# Side-chain replacements in a minibinder against an SCO family protein

The starting design was a 63-residue minibinder that laid two helices against an SCO family protein from Oxalobacteraceae. All complexes described here were modeled, and the binding outcomes drawn from them are predictions, not measurements.

Target sequence: MTSWKNLSKYRTAAALLLLTAAGTAALYTGTSGFRVISTEAGRRLDIADHPRALPVAQVVAATGQPQPATLQQALRSDARVAIVTFIYTQCNAMCSVLGSELQQMQDSLRQRGLHDKVRLISISFDPRDTPQLLASYAGKQKAQPGTWQFLAMPDAAQRQQVLDAFGIVVLPAPLGEFEHNAAFHLIDQQGRLARIIDFTDGKGALDTALAMAGGAP

Starting binder sequence: DSNHELMKKLMRIYNDLFEFKVFMQSIKKELEENNNPFAEDFEVIYDYFITKISKELEILRKL

This is the structural model for those sequences.
């Protein structure tokens, strides 16, 4: 009687092991030995060791801010380290957390007199975001134009190449919303992507950016 | 404040779920491009979970 119940438990355990093994084998064979999983972690480590140039992309800036023609001009014409994040101005709720983190970074930089070393850049991936919409959004974020810049990318192909280079994936969602991942992307003084920091670690991102600015040639 | 810290945790959960969704999409794509014999089996798992994950992302996005 007890072996009958124990046999059922072993069949359940065996089934779970087989399902796990089949799933692991599928992931292994389909991801080229789990390279897909480790590729992002490996990519971030490689970027830290070998900062990467970013692709060319036309940009437009928020009304009332400097108007670089390209992302490269925006990043290279200024010797400050940049903390780059990706946004869309019509985000209804969750983006307020990222905005609050960036507001705290801006306040820290300005209070400490370090806004000449590090700047913030928010880049919109939403083709609906005009210079006027970016300016309205910057106002809601209490952005100081000399410290925190807002850009959009009007060309679809160049926009996608920039998103790919940063590792940002954007998927459409109902009602004109988007799903996307987030991180703090640190751009060195040569305009290269040099570090990627978890978006929940705003202090770590700011401290790392300041260290990069102090260690730069 | 504790509400800000809670919202940061929820945004982290959102980001992790989204990256998992993207990971599942990348596995599906790679299995199909390599003509992997497990592509159809994975698609069954994919179809089942992707809708649920997308619904949870929608809920979290509106918080």
């Amino acid at each position: 009687m007890t072996s009958w119940k124990n046999l059922s438990k072993y069949r359940t355990a065996a089934a779970l092991l087989l399902l796990t093994a089949a799933g692991t084998a599928a992931l292994y064979t389909g991801t080229s030995g789990f390279r897909v999983i480790s590729t992002e972690a490996g990519r971030r480590l490689d970027i830290a060791d070998h900062p990467r140039a970013l692709p060319v992309a036309q940009v437009v800036a928020a009304t009332g801010q400097p108007q670089p023609a390209t992302l490269q001009q925006a990043l290279r014409s200024d010797a400050r380290v940049a903390i780059v994040t990706f946004i869309y101005t019509q985000c209804n709720a969750m983006c307020s957390v990222l905005g609050s983190e960036l507001q705290q970074m801006q306040d820290s930089l300005r209070q400490r007199g370090l806004h000449d070393k590090v700047r913030l850049i928010s880049i919109s991936f939403d083709p609906r975001d005009t210079p006027q919409l970016l300016a309205s959004y910057a106002g809601k974020q209490k952005a100081q134009p000399g410290t925190w810049q807002f850009l959009a990318m009007p060309d679809a192909a160049q926009r996608q190449q920039v998103l790919d280079a940063f590792g940002i994936v954007v998927l459409p969602a109902p009602l004109g919303e988007f799903e996307h991942n987030a991180a703090f992307h640190l751009i060195d003084q040569q305009g290269r992507l040099a570090r990627i920091i978890d978006f929940t670690d705003g202090k770590g991102a700011l401290d790392t950016a300041l260290a990069m600015a102090g260690g730069a040639p | 404040d504790s509400n800000h810290e809670l919202m940061k945790k929820l945004m982290r959960i959102y980001n992790d779920l989204f990256e998992f969704k993207v990971f599942m999409q990348s596995i599906k794509k790679e299995l199909e491009e390599n003509n992997n014999p497990f592509a159809e089996d994975f698609e069954v798992i994919y179809d089942y979970f992707i809708t649920k994950i997308s619904k949870e992302l929608e809920i979290l996005r509106k918080l």

The binder's first helix made most of the contacts. Its Met7 and Met11 rested on target Val97, with Met11 also reaching Met94 and Phe199, while its Lys8 and Arg12 formed salt bridges with target Glu101 and Asp198. Further along, binder Phe18 lay against a target strand region, and binder Lys21 paired with target Glu179, as did Arg61 from the second helix. Each step modified the best design so far, called the parent, and was compared with it.

## Step 1: Leu60 to Ile

Replacing Leu60 with Ile, in the second helix, left predicted binding unchanged. Leucine had only grazed target Met94, and isoleucine made no lasting contact, so there was probably little to lose. The starting design remained the parent.

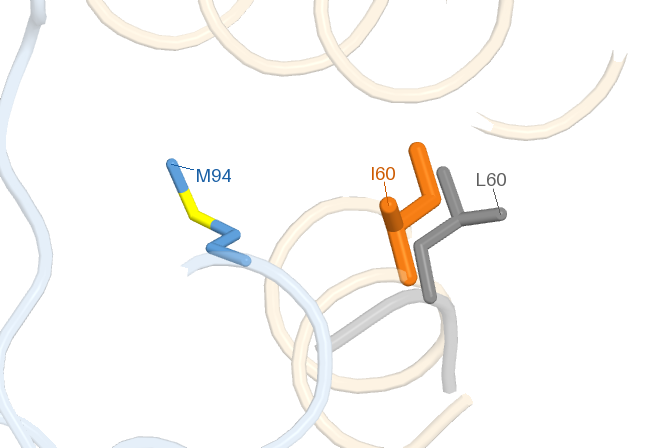
Leu60 to Ile beside target Met94, with the old side chain in gray, the new one in orange and target residues in blue. Here and below, any dashes link polar atoms that lie close in one sampled model; the text follows the consensus of the predictions, so the two can differ.

## Step 2: Asn15 to Gln

Predicted binding improved when Asn15, midway along the first helix, became Gln. Asparagine had lain against target Asn181 and Phe199 and hydrogen-bonded to the backbone of Ala182. Glutamine kept these interactions and also packed against Ala182. Its extra methylene probably let the same amide group fit this site more closely, although binder Glu19 lost a hydrogen bond to target Asn181. This variant became the parent.

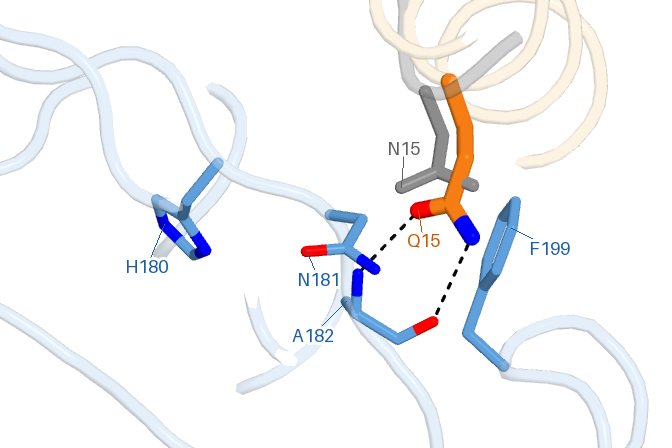
Asn15 to Gln with target His180, Asn181, Ala182 and Phe199.

## Step 3: Phe18 to Tyr

Changing Phe18 to Tyr in the first helix reduced predicted binding. Both rings contacted target Val169, Leu171, Glu179, His180 and Asn181, and tyrosine added a hydrogen bond to the Val169 backbone. However, binder Val22 lost its contact with target Val169. Accommodating the hydroxyl may have cost more in neighboring packing and lost hydration than the new bond repaid. Phe18 was retained.

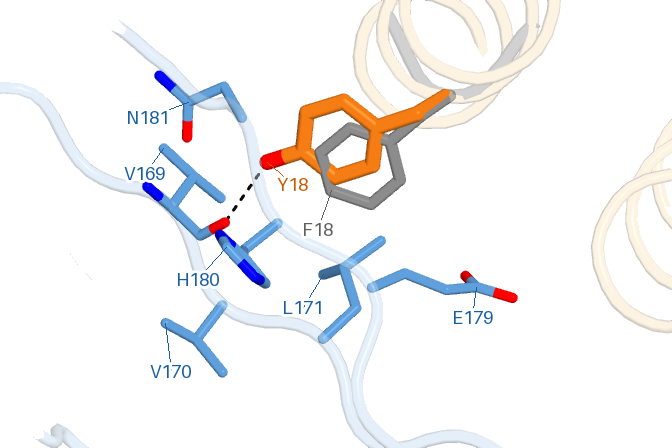
Phe18 to Tyr with target Val169, Leu171, Glu179 and His180, the old binder laid onto the new pose.

## Step 4: Arg61 to Glu

With Glu in place of Arg61, near the end of the second helix, predicted binding was reduced. The salt bridge to target Glu179 gave way to two negative charges close together, a likely source of repulsion. The parent kept its arginine.

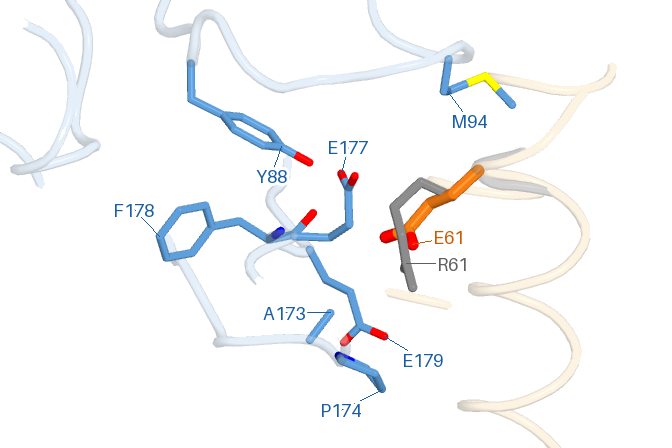
Arg61 to Glu near target Met94, Glu177 and Glu179.

## Step 5: Lys21 to Arg and Phe42 to Tyr

Replacing Lys21 with Arg and Phe42 with Tyr reduced predicted binding. In the first helix, arginine preserved the salt bridge to target Glu179 but not lysine's packing against Leu171. In the second, tyrosine only brushed target Leu27, on which phenylalanine had rested. Either loss of nonpolar contact could have been responsible, and neither replacement was kept.

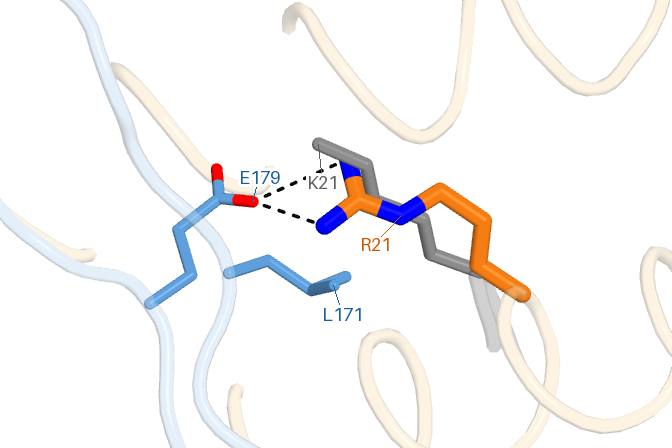
Lys21 to Arg with target Leu171 and Glu179.

## Step 6: Val22 to Pro

Proline in place of Val22 greatly reduced predicted binding. Valine had rested against target Val169, whereas the variant could not be placed reliably on the target. Proline lacks the backbone NH needed for helical hydrogen bonding and probably distorted the first helix, so the result says little about valine's own contact. The variant was discarded.

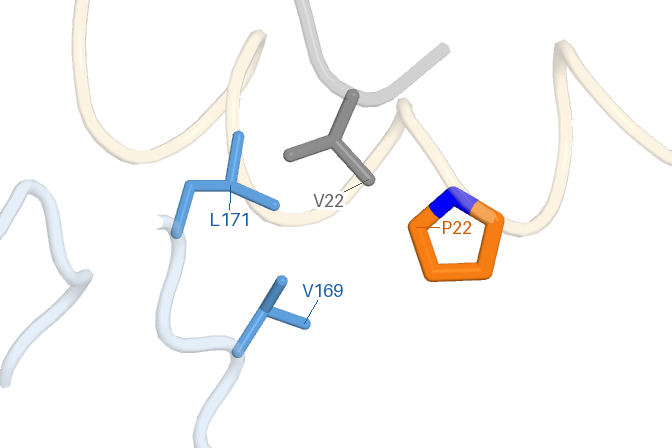
Val22 to Pro near target Val169 and Leu171, the variant laid onto the earlier design's pose.

## Step 7: His4 to Gln and Glu30 to Lys

Predicted binding was unchanged after His4 became Gln and Glu30 became Lys, at opposite ends of the first helix. Gln4 gave up histidine's hydrogen bond and packing with target Glu101 and only skimmed Ser100 and Gln104. Lys30 kept contact with target Gly30 but not Thr31. These outlying positions appeared tolerant, and the parent stayed as it was.

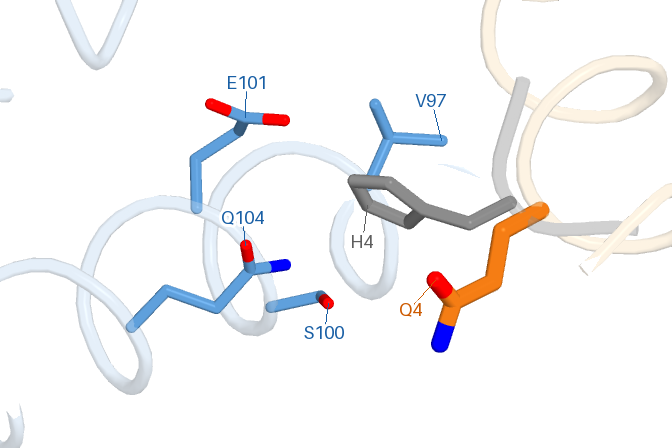
His4 to Gln near target Val97, Ser100, Glu101 and Gln104.

## Step 8: Ser54 to Leu

A large reduction in predicted binding followed the replacement of Ser54 with Leu in the second helix. Serine had made only marginal contact with target Glu179. Leucine made no stable contact, and the binder shifted on the target. The larger side chain may not have fitted the original arrangement, though the contacts did not establish a cause. Ser54 was retained.

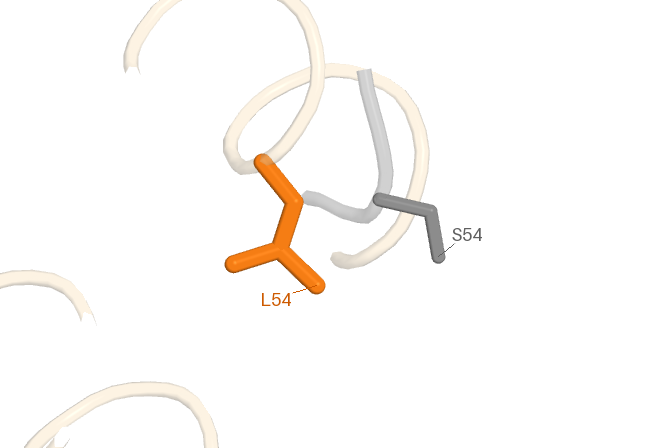
Ser54 to Leu, the old binder laid onto the new pose, with no target residue close enough to be drawn.

## Step 9: Lys8 to Ser

Shortening Lys8 to Ser in the first helix reduced predicted binding. Lysine had paired with target Glu101, packed against Thr200 and hydrogen-bonded to its backbone. Serine, short and uncharged, merely grazed target Val97. The salt bridge may have been the greater loss, since the Thr200 contacts had also disappeared in step 7 without a net penalty. Lys8 stayed.

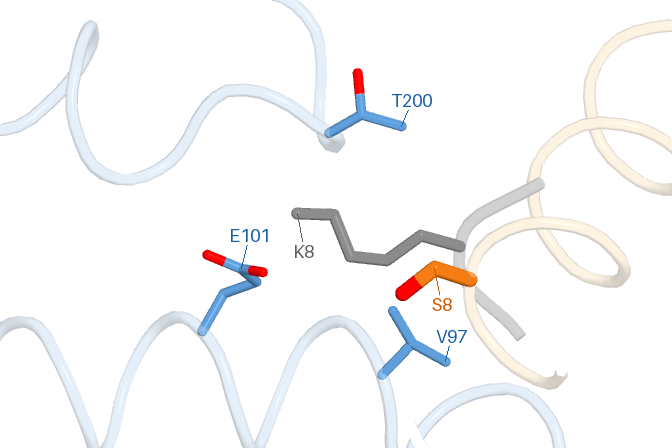
Lys8 to Ser with target Val97, Glu101 and Thr200.

## Step 10: Leu57 to Tyr

When Leu57 became Tyr in the second helix, predicted binding was sharply reduced. Leucine had lain against target Glu179, but tyrosine found no consistent partner and the binder moved. As at position 54, one helical turn away, added bulk seemed to disturb the fit. The replacement was not carried forward.

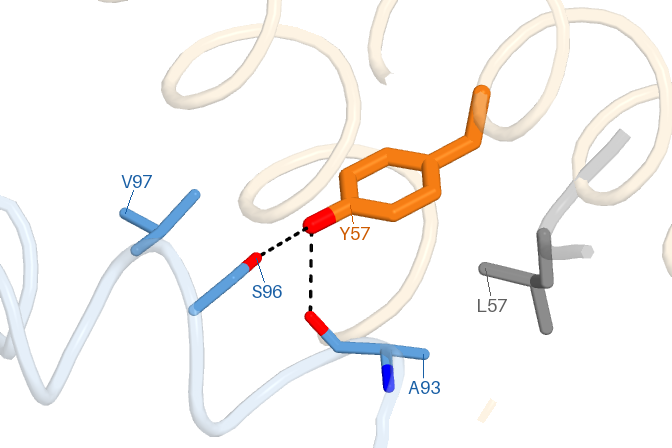
Leu57 to Tyr near target Ala93, Ser96 and Val97, the old binder laid onto the new pose.

## Step 11: Ile27 to Tyr and Phe38 to Tyr

Tyrosines in place of Ile27 and Phe38, one in each helix, left predicted binding unchanged. Binder Ile27 had contacted target Leu27, and binder Phe38 had contacted target Ala22 and Ala26. Neither tyrosine maintained a contact, which suggested that this part of the target contributed little. The parent was kept.

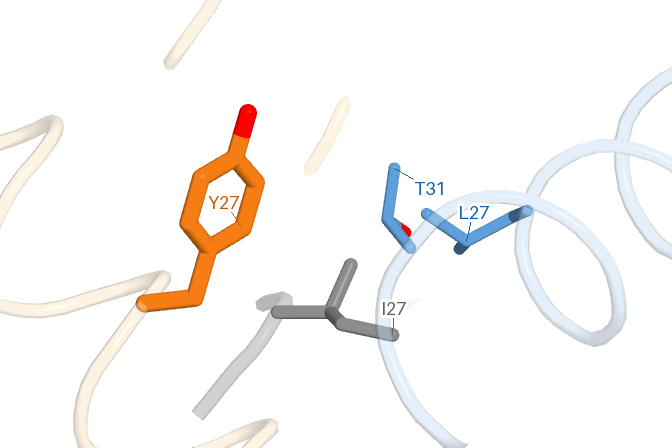
Binder Ile27 to Tyr beside target Leu27 and Thr31.

## Step 12: Leu31 to Ile

Exchanging Leu31 for Ile, late in the first helix, also left predicted binding unchanged. Leucine's glancing contacts with target Ala26 and Leu27 disappeared, again pointing to a forgiving edge of the interface. The replacement was not adopted.

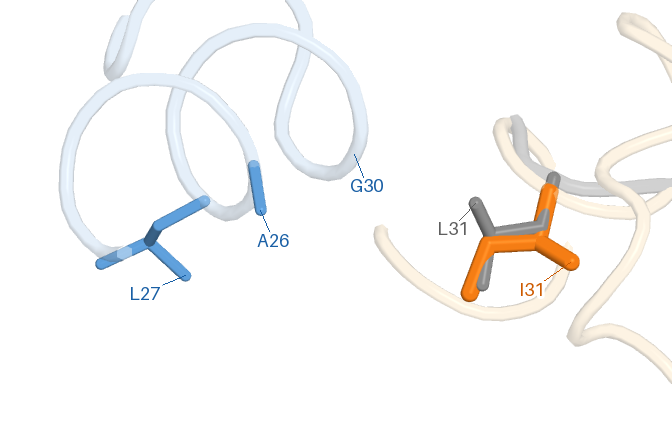
Binder Leu31 to Ile near target Ala26, Leu27 and Gly30.

## Step 13: Phe18 to Tyr and Arg61 to Lys

Combining Phe18 to Tyr with Arg61 to Lys greatly reduced predicted binding. In the parent, both residues met target Glu179, one by packing and one through a salt bridge, but the variant gave no trustworthy bound arrangement. Tyr18 alone had been less damaging, suggesting that lysine could not stand in for arginine in this background despite its like charge. Both replacements were dropped.

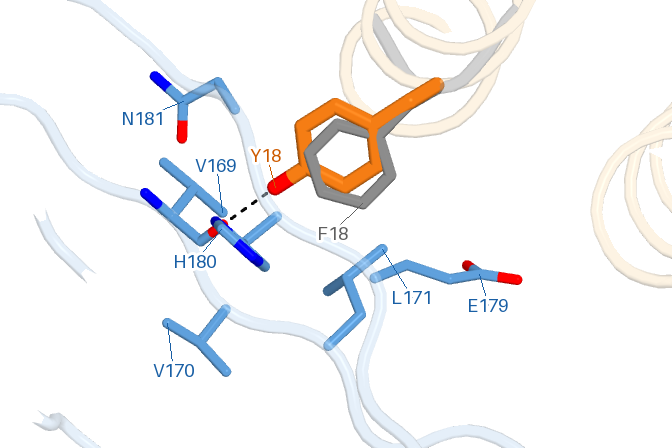
Phe18 to Tyr with target Val169, Leu171, Glu179, His180 and Asn181.

## Step 14: Glu30 to Gln and Phe38 to Tyr

With Glu30 replaced by Gln and Phe38 by Tyr, predicted binding was unchanged. Glutamate's packing on target Gly30 and Thr31 loosened to light contact with those residues and Val36. Tyr38 again lost the contacts with target Ala22 and Ala26. Position 30 had now tolerated negative, positive and neutral side chains in these combinations. The parent was retained.

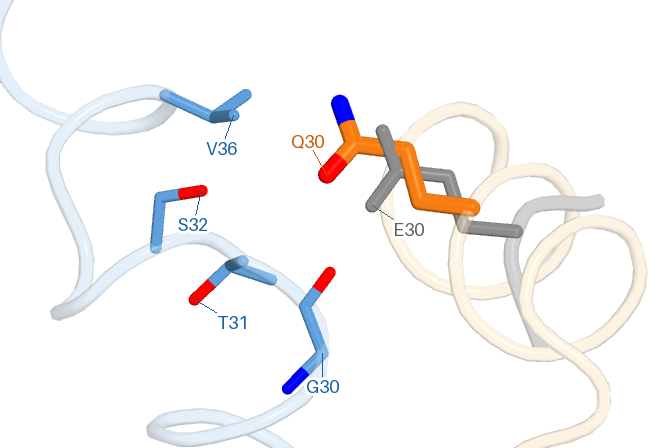
Binder Glu30 to Gln near target Gly30, Thr31, Ser32 and Val36.

## Step 15: Phe18 to Lys and Lys21 to Tyr

Predicted binding was strongly reduced by replacing Phe18 with Lys and Lys21 with Tyr, and no reliable complex emerged. The pair put a charge where a ring had covered target Val169 and Leu171, and removed the charge that had paired with target Glu179. Either mismatch could have caused the reduction. Neither replacement was kept.

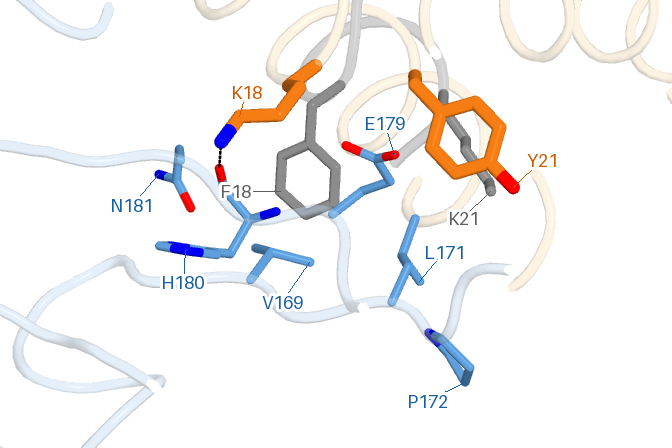
Phe18 to Lys and Lys21 to Tyr with target Val169, Leu171, Glu179 and His180.

## Step 16: Gln25 to Ile and Lys62 to His

Replacing Gln25 with Ile and Lys62 with His improved predicted binding. In the first helix, Ile25 only brushed target Leu171, as glutamine had. At the end of the second, Lys62 had scarcely reached target Ala93, whereas histidine, whose ring can donate and accept hydrogen bonds, bonded to target Asn92 and Glu177 and packed against the latter. Binder Arg61 also gained a salt bridge to target Glu177. These contacts pointed toward His62, but neither replacement was tested alone. Both were carried forward.

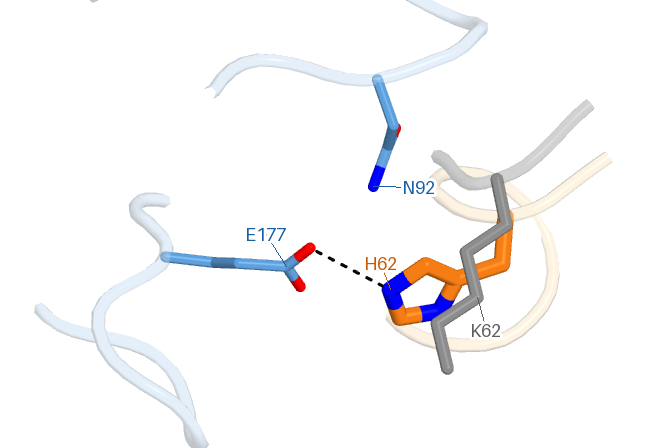
Lys62 to His with target Asn92 and Glu177.

## The resulting design

The best design carried Gln15, Ile25 and His62. Its predicted binding was greatly improved over the start, and its interface was modeled with confidence.

Final binder sequence: DSNHELMKKLMRIYQDLFEFKVFMISIKKELEENNNPFAEDFEVIYDYFITKISKELEILRHL

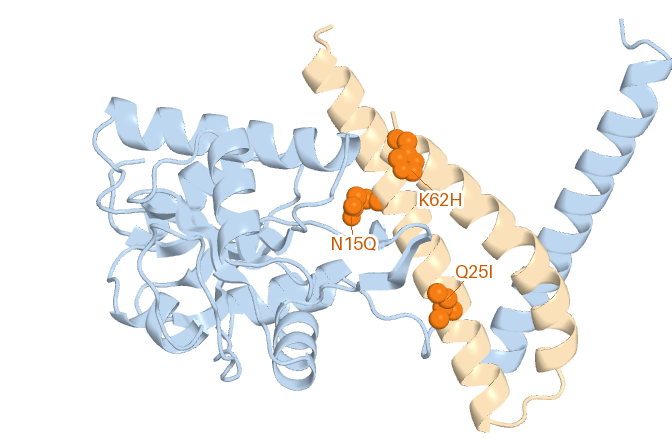
The final complex, with the target in pale blue, the binder in pale orange and side chains that differ from the start as orange spheres.

## What the target wants from a binder

The predictions favored a first helix with Phe18 over target Val169 and Leu171, and Gln15 reaching the target backbone at Ala182. They also favored positive side chains facing the target's glutamates: Lys8 at Glu101, and Arg61 at Glu177 and Glu179. Binder Lys21 at target Glu179 and the hydrogen-bonding binder His62 at target Asn92 and Glu177 were supported only by paired replacements. The nonpolar contacts of binder Met7 and Met11 and the salt bridge of binder Arg12 persisted in the final design but were never tested.

Binder positions 4, 27, 30, 31, 38 and 60 tolerated the replacements tried. The predictions argued against proline within the first helix, larger side chains at binder positions 54 and 57, a negative charge facing target Glu179, and a hydroxyl on the ring at binder position 18, even one that gains a hydrogen bond.